Q: The target is a bacterial dinitrogenase iron-molybdenum cofactor biosynthesis domain-containing protein.

Target sequence: MWIGVAAESNNGLEAEISGHLGRCPYYAILEVQEGKVKEPVKVIANPYFSSHGEPGQVPSFLKEQGIEVIIAGGMGPRAVQFFSQLAIKVVTGASGKVKEVVDSFLKGDLKGSESCHY

Starting minibinder: SMTEKEAIKFMRKSLEKFPFFKNEELTDEEILQDFAEYYLFPVIRNGEYKELEKEDLRKSRQAALFLRKNHPKLFRMYFGDLEGEVEEFLR

A model of the two together, with the target as the first chain:
């Protein structure tokens, strides 16, 4: 299973989760096998961090990375719409470090989170 | 100060400049979030307000002040780490 996480820094698992999916500087791209995060963790820069993004550019970029789940503190309604069309599971309302949030998701502690509008 | 109705009207019109948002039926909540993300963020962060016509600049400033006052969590989500850029934009 492949998980994308919106991140505030390039520190992989030690990065803080970003509160906004489309305007974060980095994404952590995680492979999970048998309930465990495989290391090393891939970190990529958001190519739309500085630009005018049109709706769908970030979701399409992340789809190209092979993710099946996207985790962020929040995202706008357009991003949710595009992830749904791309068959990518959306998890919002998360905060803290990437490692802690991913561990909580894998335990099922985050699966009850609804879309956070902020 | 800009009323909520005036803010939503301007935000909706501003979003129509993007092909994706033309002919979309948006709730007021969606308009606030999409405006902050797709219109206001690049205007403030990238200094694009310097290219706006006077009336659009005035309304963009009023809309930003409306968001900061009435939707502070949304405003902080996009602009909380951009205090210098916000200050310059609002001058």
């Amino acid at each position: 299973m492949w998980i994308g996480v919106a991140a505030e820094s390039n520190n992989g698992l030690e990065a803080e989760i970003s509160g906004h999916l489309g305007r974060c500087p980095y994404y952590a791209i995680l492979e999970v096998q048998e309930g465990k995060v495989k290391e090393p963790v891939k970190v990529i820069a958001n190519p739309y961090f500085s630009s005018h993004g049109e709706p769908g550019q970030v979701p399409s970029f992340l789809k190209e990375q092979g993710i099946e789940v996207i985790i962020a503190g929040g995202m706008g309604p357009r991003a949710v719409q595009f992830f749904s069309q791309l068959a990518i599971k959306v998890v919002t309302g998360a905060s803290g470090k990437v490692k802690e949030v991913v561990d909580s998701f894998l335990k099922g502690d985050l699966k009850g989170s609804e879309s956070c509008h902020y | 100060s800009m009323t909520e109705k005036e803010a939503i009207k301007f935000m909706r019109k501003s979003l129509e400049k993007f092909p994706f948002f033309k002919n979309e039926e948006l709730t007021d909540e969606e308009i606030l979030q999409d405006f902050a993300e797709y219109y206001l963020f690049p205007v403030i962060r990238n200094g694009e307000y310097k290219e706006l016509e006077k009336e659009d600049l005035r309304k963009s400033r009023q809309a930003a002040l409306f968001l900061r006052k009435n939707h502070p969590k949304l405003f902080r989500m996009y602009f909380g780490d951009l205090e210098g850029e916000v200050e310059e934009f609002l001058r």

All structures and outcomes here are computed rather than measured, each effect coming from a comparison of predicted interfaces.

Binder Q33, in helix 2, rests against target P77 and Y118. After Q33H, how well does this binder bind?

A: Probably better than before, by the prediction. H33 keeps both partners, and binder F18 gains contact with target E54. A flat imidazole may fit the proline and tyrosine rings better than a flexible amide. This mutant becomes the parent.

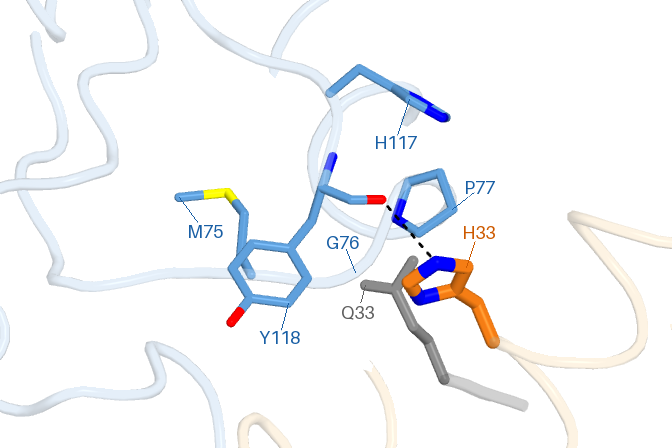
Q33H beside target P77 and Y118, with the old side chain gray, the new one orange and target residues blue. Only one of the repeated predictions is pictured each time, with dashes for its possible hydrogen bonds; some don't hold up in repeat predictions, and the text doesn't count them.

Q: Binder F18 touches target E54, D34 forms a salt bridge with target R78, E37 meets target H52, and L82 grazes target R23. Will F18L+D34P+E37S+L82F let the binder engage the target more strongly?

A: No, far less strongly in the prediction, which finds no reliable placement for it. Proline may disrupt helix 2 while removing the salt bridge, but the four effects cannot be separated. The parent stays.

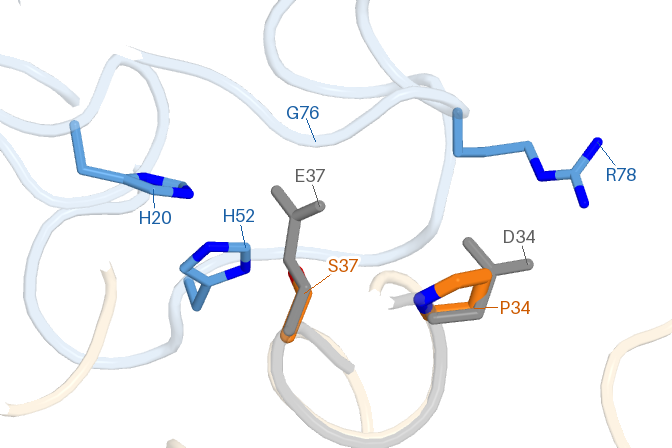
E37S and D34P laid onto the parent's pose, with target H20, H52, G76 and R78.

Q: Binder E29, in helix 2, just brushes target Y118. Tell me what E29P does to affinity for the target.

A: It lowers predicted affinity and is dropped. P29 has no lasting contact, and binder H33 loses target Y118. Proline may distort the helix enough to shift H33, one turn along.

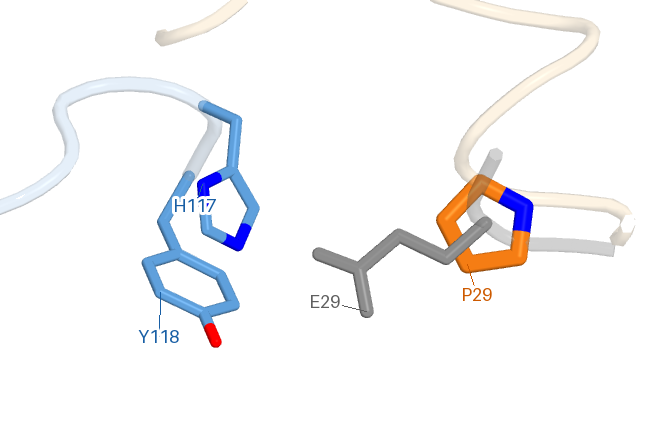
E29P with target H117 and Y118.

Q: In the binder's loops, E24 has no steady partner, L26 grazes target R78 and D81 pairs with target R23. In helix 2, F41 lies against target R23 and H52. True or false: E24L+L26M+F41W+D81R would cost the binder some of its binding.

A: False; it gains predicted binding and becomes the parent. W41 lies against target R23 and F49, R81 forms a salt bridge with target E8, and L24 and M26 skim target R78. Binder E29 and E30 gain target Y118 and P77, respectively. The larger ring and new charge pair plausibly help, though neither is isolated.

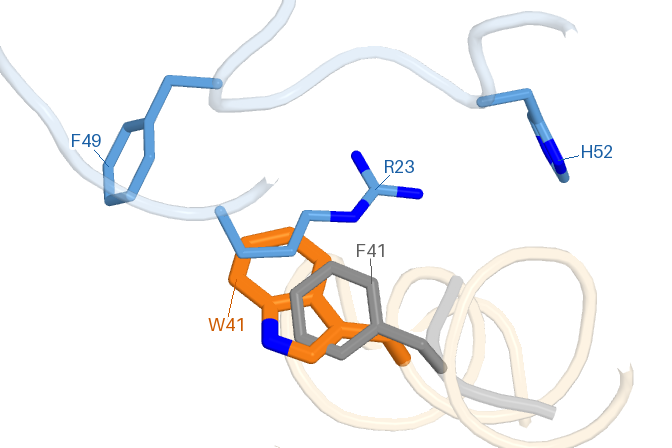
F41W with target R23, F49 and H52.

Q: Binder V43, in helix 2, makes no consistent target contact. After V43I, how well does this binder bind?

A: Probably about as well as before, as modelled. I43 only grazes target H52, while binder E29 and D34 lose packing against target Y118 and R78, respectively. The extra methyl group seems to add little, and the parent stays.

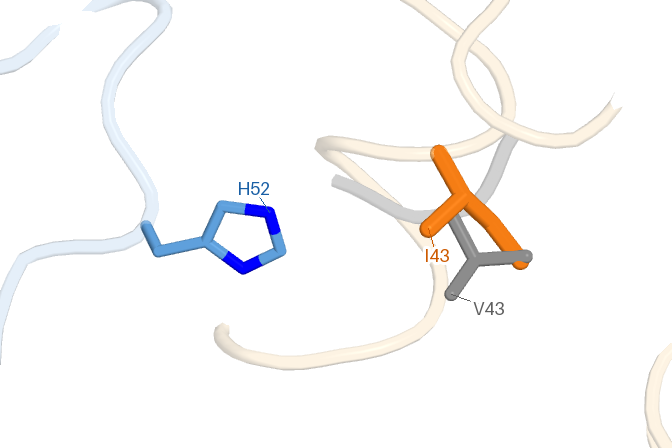
V43I with target H52.

Q: Binder loop residue P19 has no regular partner, while H33 sits against target P77 and Y118. Will P19E+H33D let the binder engage the target more strongly?

A: No, it is predicted to engage less strongly, so neither replacement is kept. D33 retains target P77 and hydrogen-bonds to target H117, but both it and binder E29 lack the contact with target Y118. A small charged group may substitute poorly for a ring, although P19E could contribute.

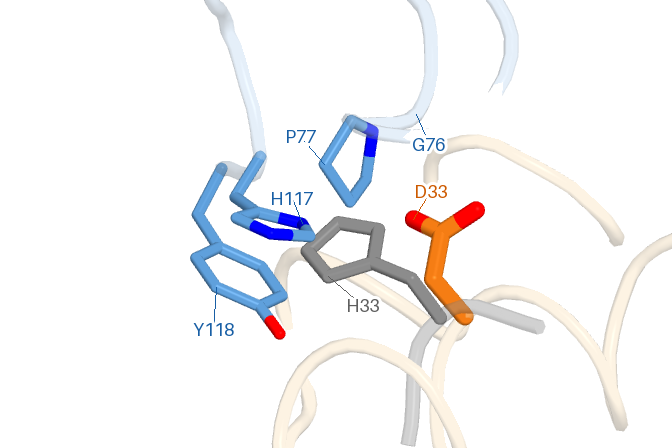
H33D with target G76, P77, H117 and Y118.

Q: Binder R45, in helix 2, lightly touches target F49 and S50. Tell me what R45L does to affinity.

A: It leaves predicted affinity about unchanged. Leucine settles against both residues, as suits a nonpolar side chain near phenylalanine, but binder E29 loses target Y118. These shifts may offset each other, and the parent stays.

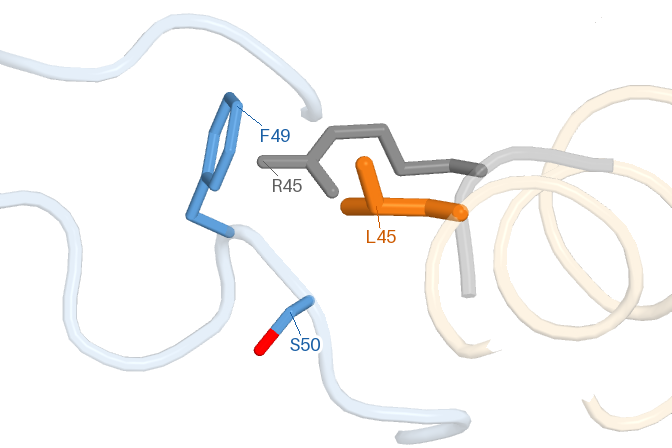
R45L with target F49 and S50.

Q: Binder M26 skims target R78, which binder D34 holds through packing and a salt bridge. True or false: M26I+D34P would cost the binder some of its binding.

A: True, much of the predicted binding is lost, and no dependable bound arrangement emerges. Both mutants containing D34P behave this way, suggesting that proline, which cannot donate a backbone hydrogen bond, damages helix 2. The parent is retained.

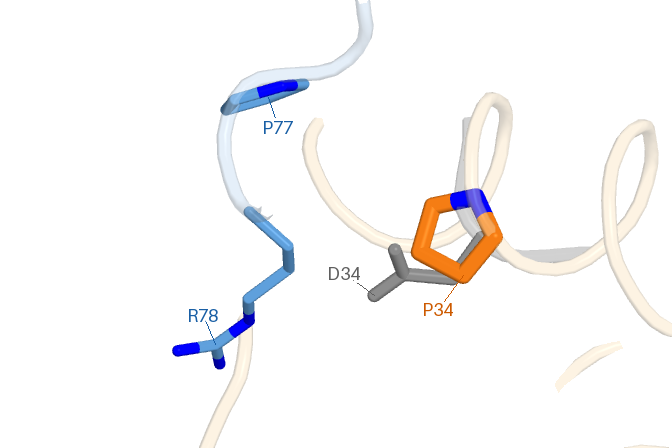
D34P with target P77 and R78.

Q: Binder D34 pairs with target R78, and R45 brushes target F49 and S50. After D34Y+R45K, how well does this binder bind?

A: It is expected to bind about as well as before, so the parent stays. Y34 meets target P55 and P77, hydrogen-bonding to the latter's backbone, and K45 leans on target F49. Binder F20 trades target R78 and F82 for E54, and the salt bridges from binder positions 34 and 81 disappear. New contacts may compensate, including a backbone hydrogen bond from binder E25 to target R78.

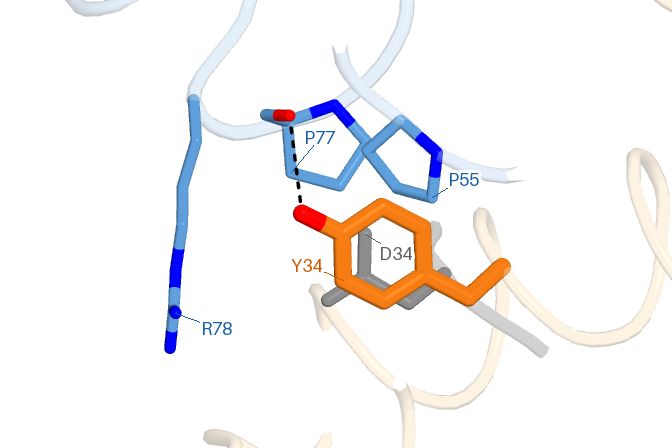
D34Y with target P55, P77 and R78.

Q: Binder R58, in helix 3, has no stable contact with the target. Will R58E let the binder engage more strongly?

A: No, about as strongly in the prediction. E58 finds no partner either, so the charge reversal is probably too remote to matter. It is not carried forward.

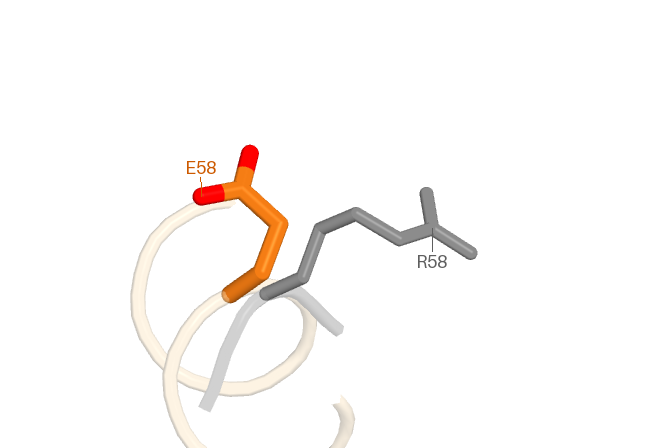
R58E, with no target residue near enough to be drawn.

Q: Binder loop residue F21 rests on target P55. Tell me what F21M does to affinity.

A: It lowers computed affinity, and the parent stays. M21 has no steady partner, binder F20 loses target R78 and F82, and binder E37 loses target H20, although binder L24 gains target R78. An aromatic ring against the proline may hold this loop in place.

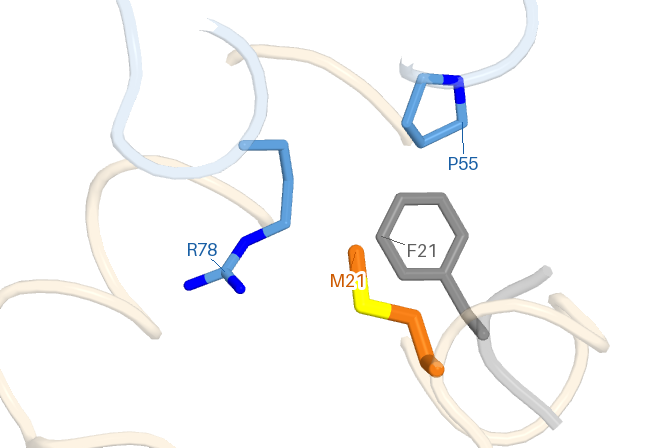
F21M with target P55 and R78.

Q: Binder D34 pairs with target R78, while loop residue E48 touches and hydrogen-bonds to target H52. True or false: D34Y+E48Q would cost the binder some of its binding.

A: True, and the predicted loss is large. Y34 again meets target P55 and P77, but Q48 lets go of target H52 and binder H33 loses target Y118. Since D34Y is tolerated alongside R45K, suspicion falls on E48Q: the histidine may favor a carboxylate over a neutral amide. Neither replacement is kept.

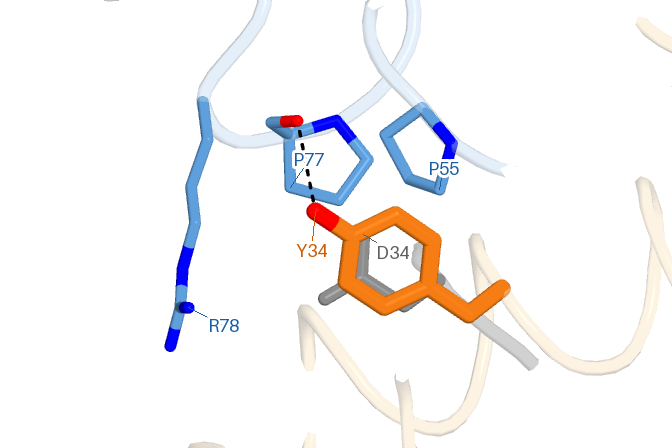
D34Y with target P55, P77 and R78.

Q: Binder F21 contacts target P55, M26 grazes target R78, H33 meets target P77 and Y118, and E48 hydrogen-bonds to target H52. After F21L+M26D+H33L+E48N, how well does this binder bind?

A: Probably far less well, according to the prediction, so the parent stays. Its placement is too uncertain for contacts to explain the result. Removing two rings and the E48 carboxylate may weaken several anchors at once.

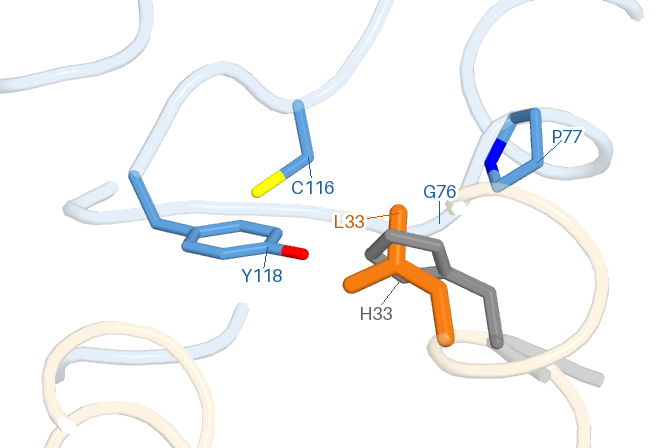
H33L with target G76, P77, C116 and Y118.

Q: Binder E29 lies against target Y118. Will E29M let the binder engage the target more strongly?

A: No, about as strongly, as modelled. M29 makes no persistent contact, which suggests that this one is dispensable and that the earlier proline acts through the backbone. The parent is unchanged.

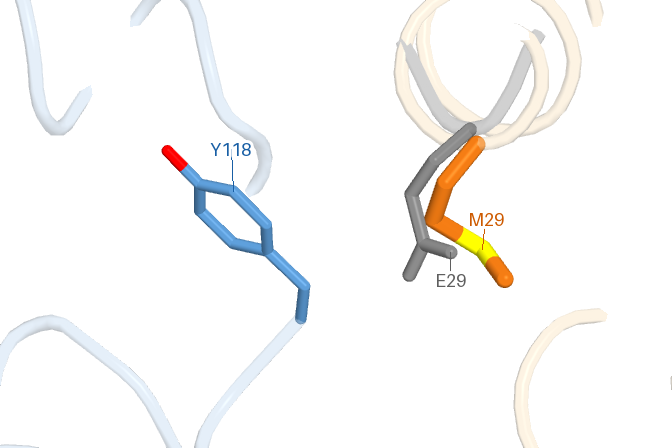
E29M with target Y118.

Q: Binder H33 touches target P77 and Y118, and W41 touches target R23 and F49. Tell me what H33D+W41F does to affinity.

A: It lowers predicted affinity and is set aside. F41 keeps both partners, but D33 keeps only target P77. Binder E29 and E30 lose their packing, despite new contacts from binder F18, Y38 and Y78. Both H33D mutants fare worse, hinting that aspartate suits this patch poorly, though the smaller ring at 41 may also matter.

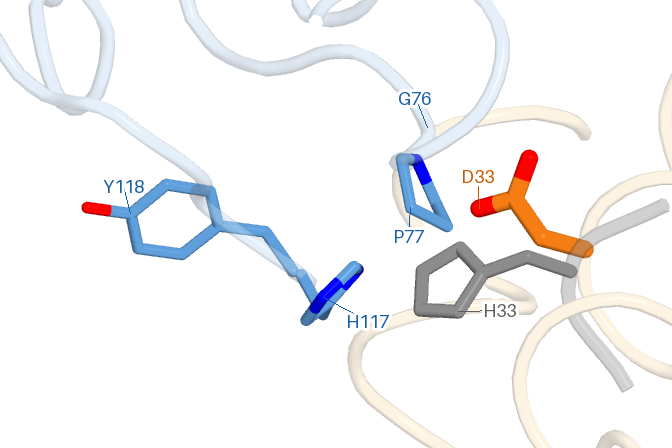
H33D with target G76, P77, H117 and Y118.

Q: Binder F18 grazes target H52, E29 meets target Y118, and D34 pairs with target R78. Binder E37 touches target H20 and has a backbone hydrogen bond to target R23. True or false: F18T+E29W+D34Q+E37N would cost the binder some of its binding.

A: True, predicted binding is lost, and the parent stays. T18 only skims target G53 and E54, Q34 skims target P55 and R78, and W29 has no steady partner. Binder H33 also loses target Y118. N37 adds a hydrogen bond to target R23, perhaps too little to replace the salt bridge, but no single replacement can be blamed.

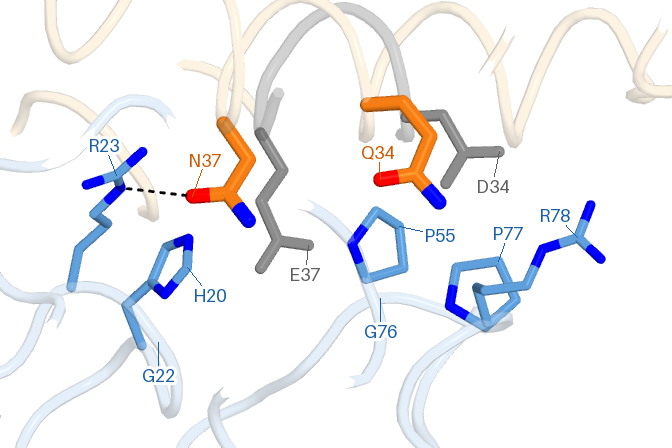
E37N and D34Q with target H20, R23, P55, P77 and R78.

Q: Binder F21 rests on target P55, and R45 brushes target F49 and S50. After F21W+R45L, how well does this binder bind?

A: Probably better than before, by the prediction, and it becomes the parent. W21 spans target E54 and P55, while L45 nestles against target F49 and S50. Binder F20 gains target E54, and binder E30 leaves target P77 for R78 and a hydrogen bond to target Q81. Since R45L alone changes little, the broader ring at 21 likely drives the gain, possibly helped by leucine.

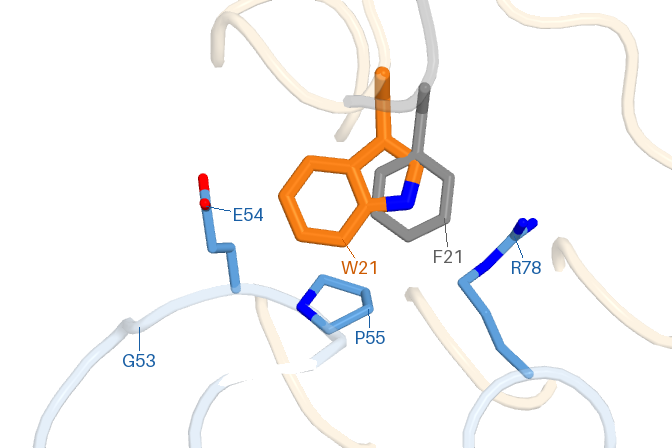
F21W with target G53, E54, P55 and R78.

Q: Which design comes out best overall?

A: This last parent, carrying F21W+E24L+L26M+Q33H+F41W+R45L+D81R. It is predicted to bind far better than the start, with a confidently modelled interface.

Final sequence: SMTEKEAIKFMRKSLEKFPFWKNLEMTDEEILHDFAEYYLWPVILNGEYKELEKEDLRKSRQAALFLRKNHPKLFRMYFGRLEGEVEEFLR

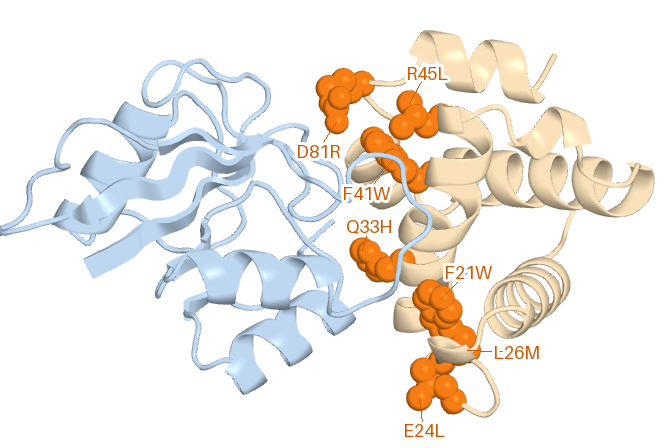
The final complex, with the target pale blue, the binder pale orange and side chains that differ from the start as orange spheres.

Q: What does this target want from a binder?

A: The predictions favor rings against its glycine and proline surfaces. Binder F20, W21 and Y38 gather around target E54 and P55, while binder H33 covers target G76 and P77. At target F49, the best design places W41 and L45, though binder position 45 also tolerates arginine or lysine.

They also favor well-placed polar partners: a carboxylate at binder 48 for target H52, and acidic binder E30 and D34 for target R78. Tyrosine at 34 can be tolerated, apparently by making other contacts. Binder R81 pairs with target E8, though its benefit, like that of W41, appears only in combination.

The predictions argue against proline at binder 29 or 34 in helix 2 and against losing the aromatic ring at 21. Less directly, they disfavor aspartate at 33 and an amide at 48. Peripheral replacements such as V43I and R58E offer no expected gain.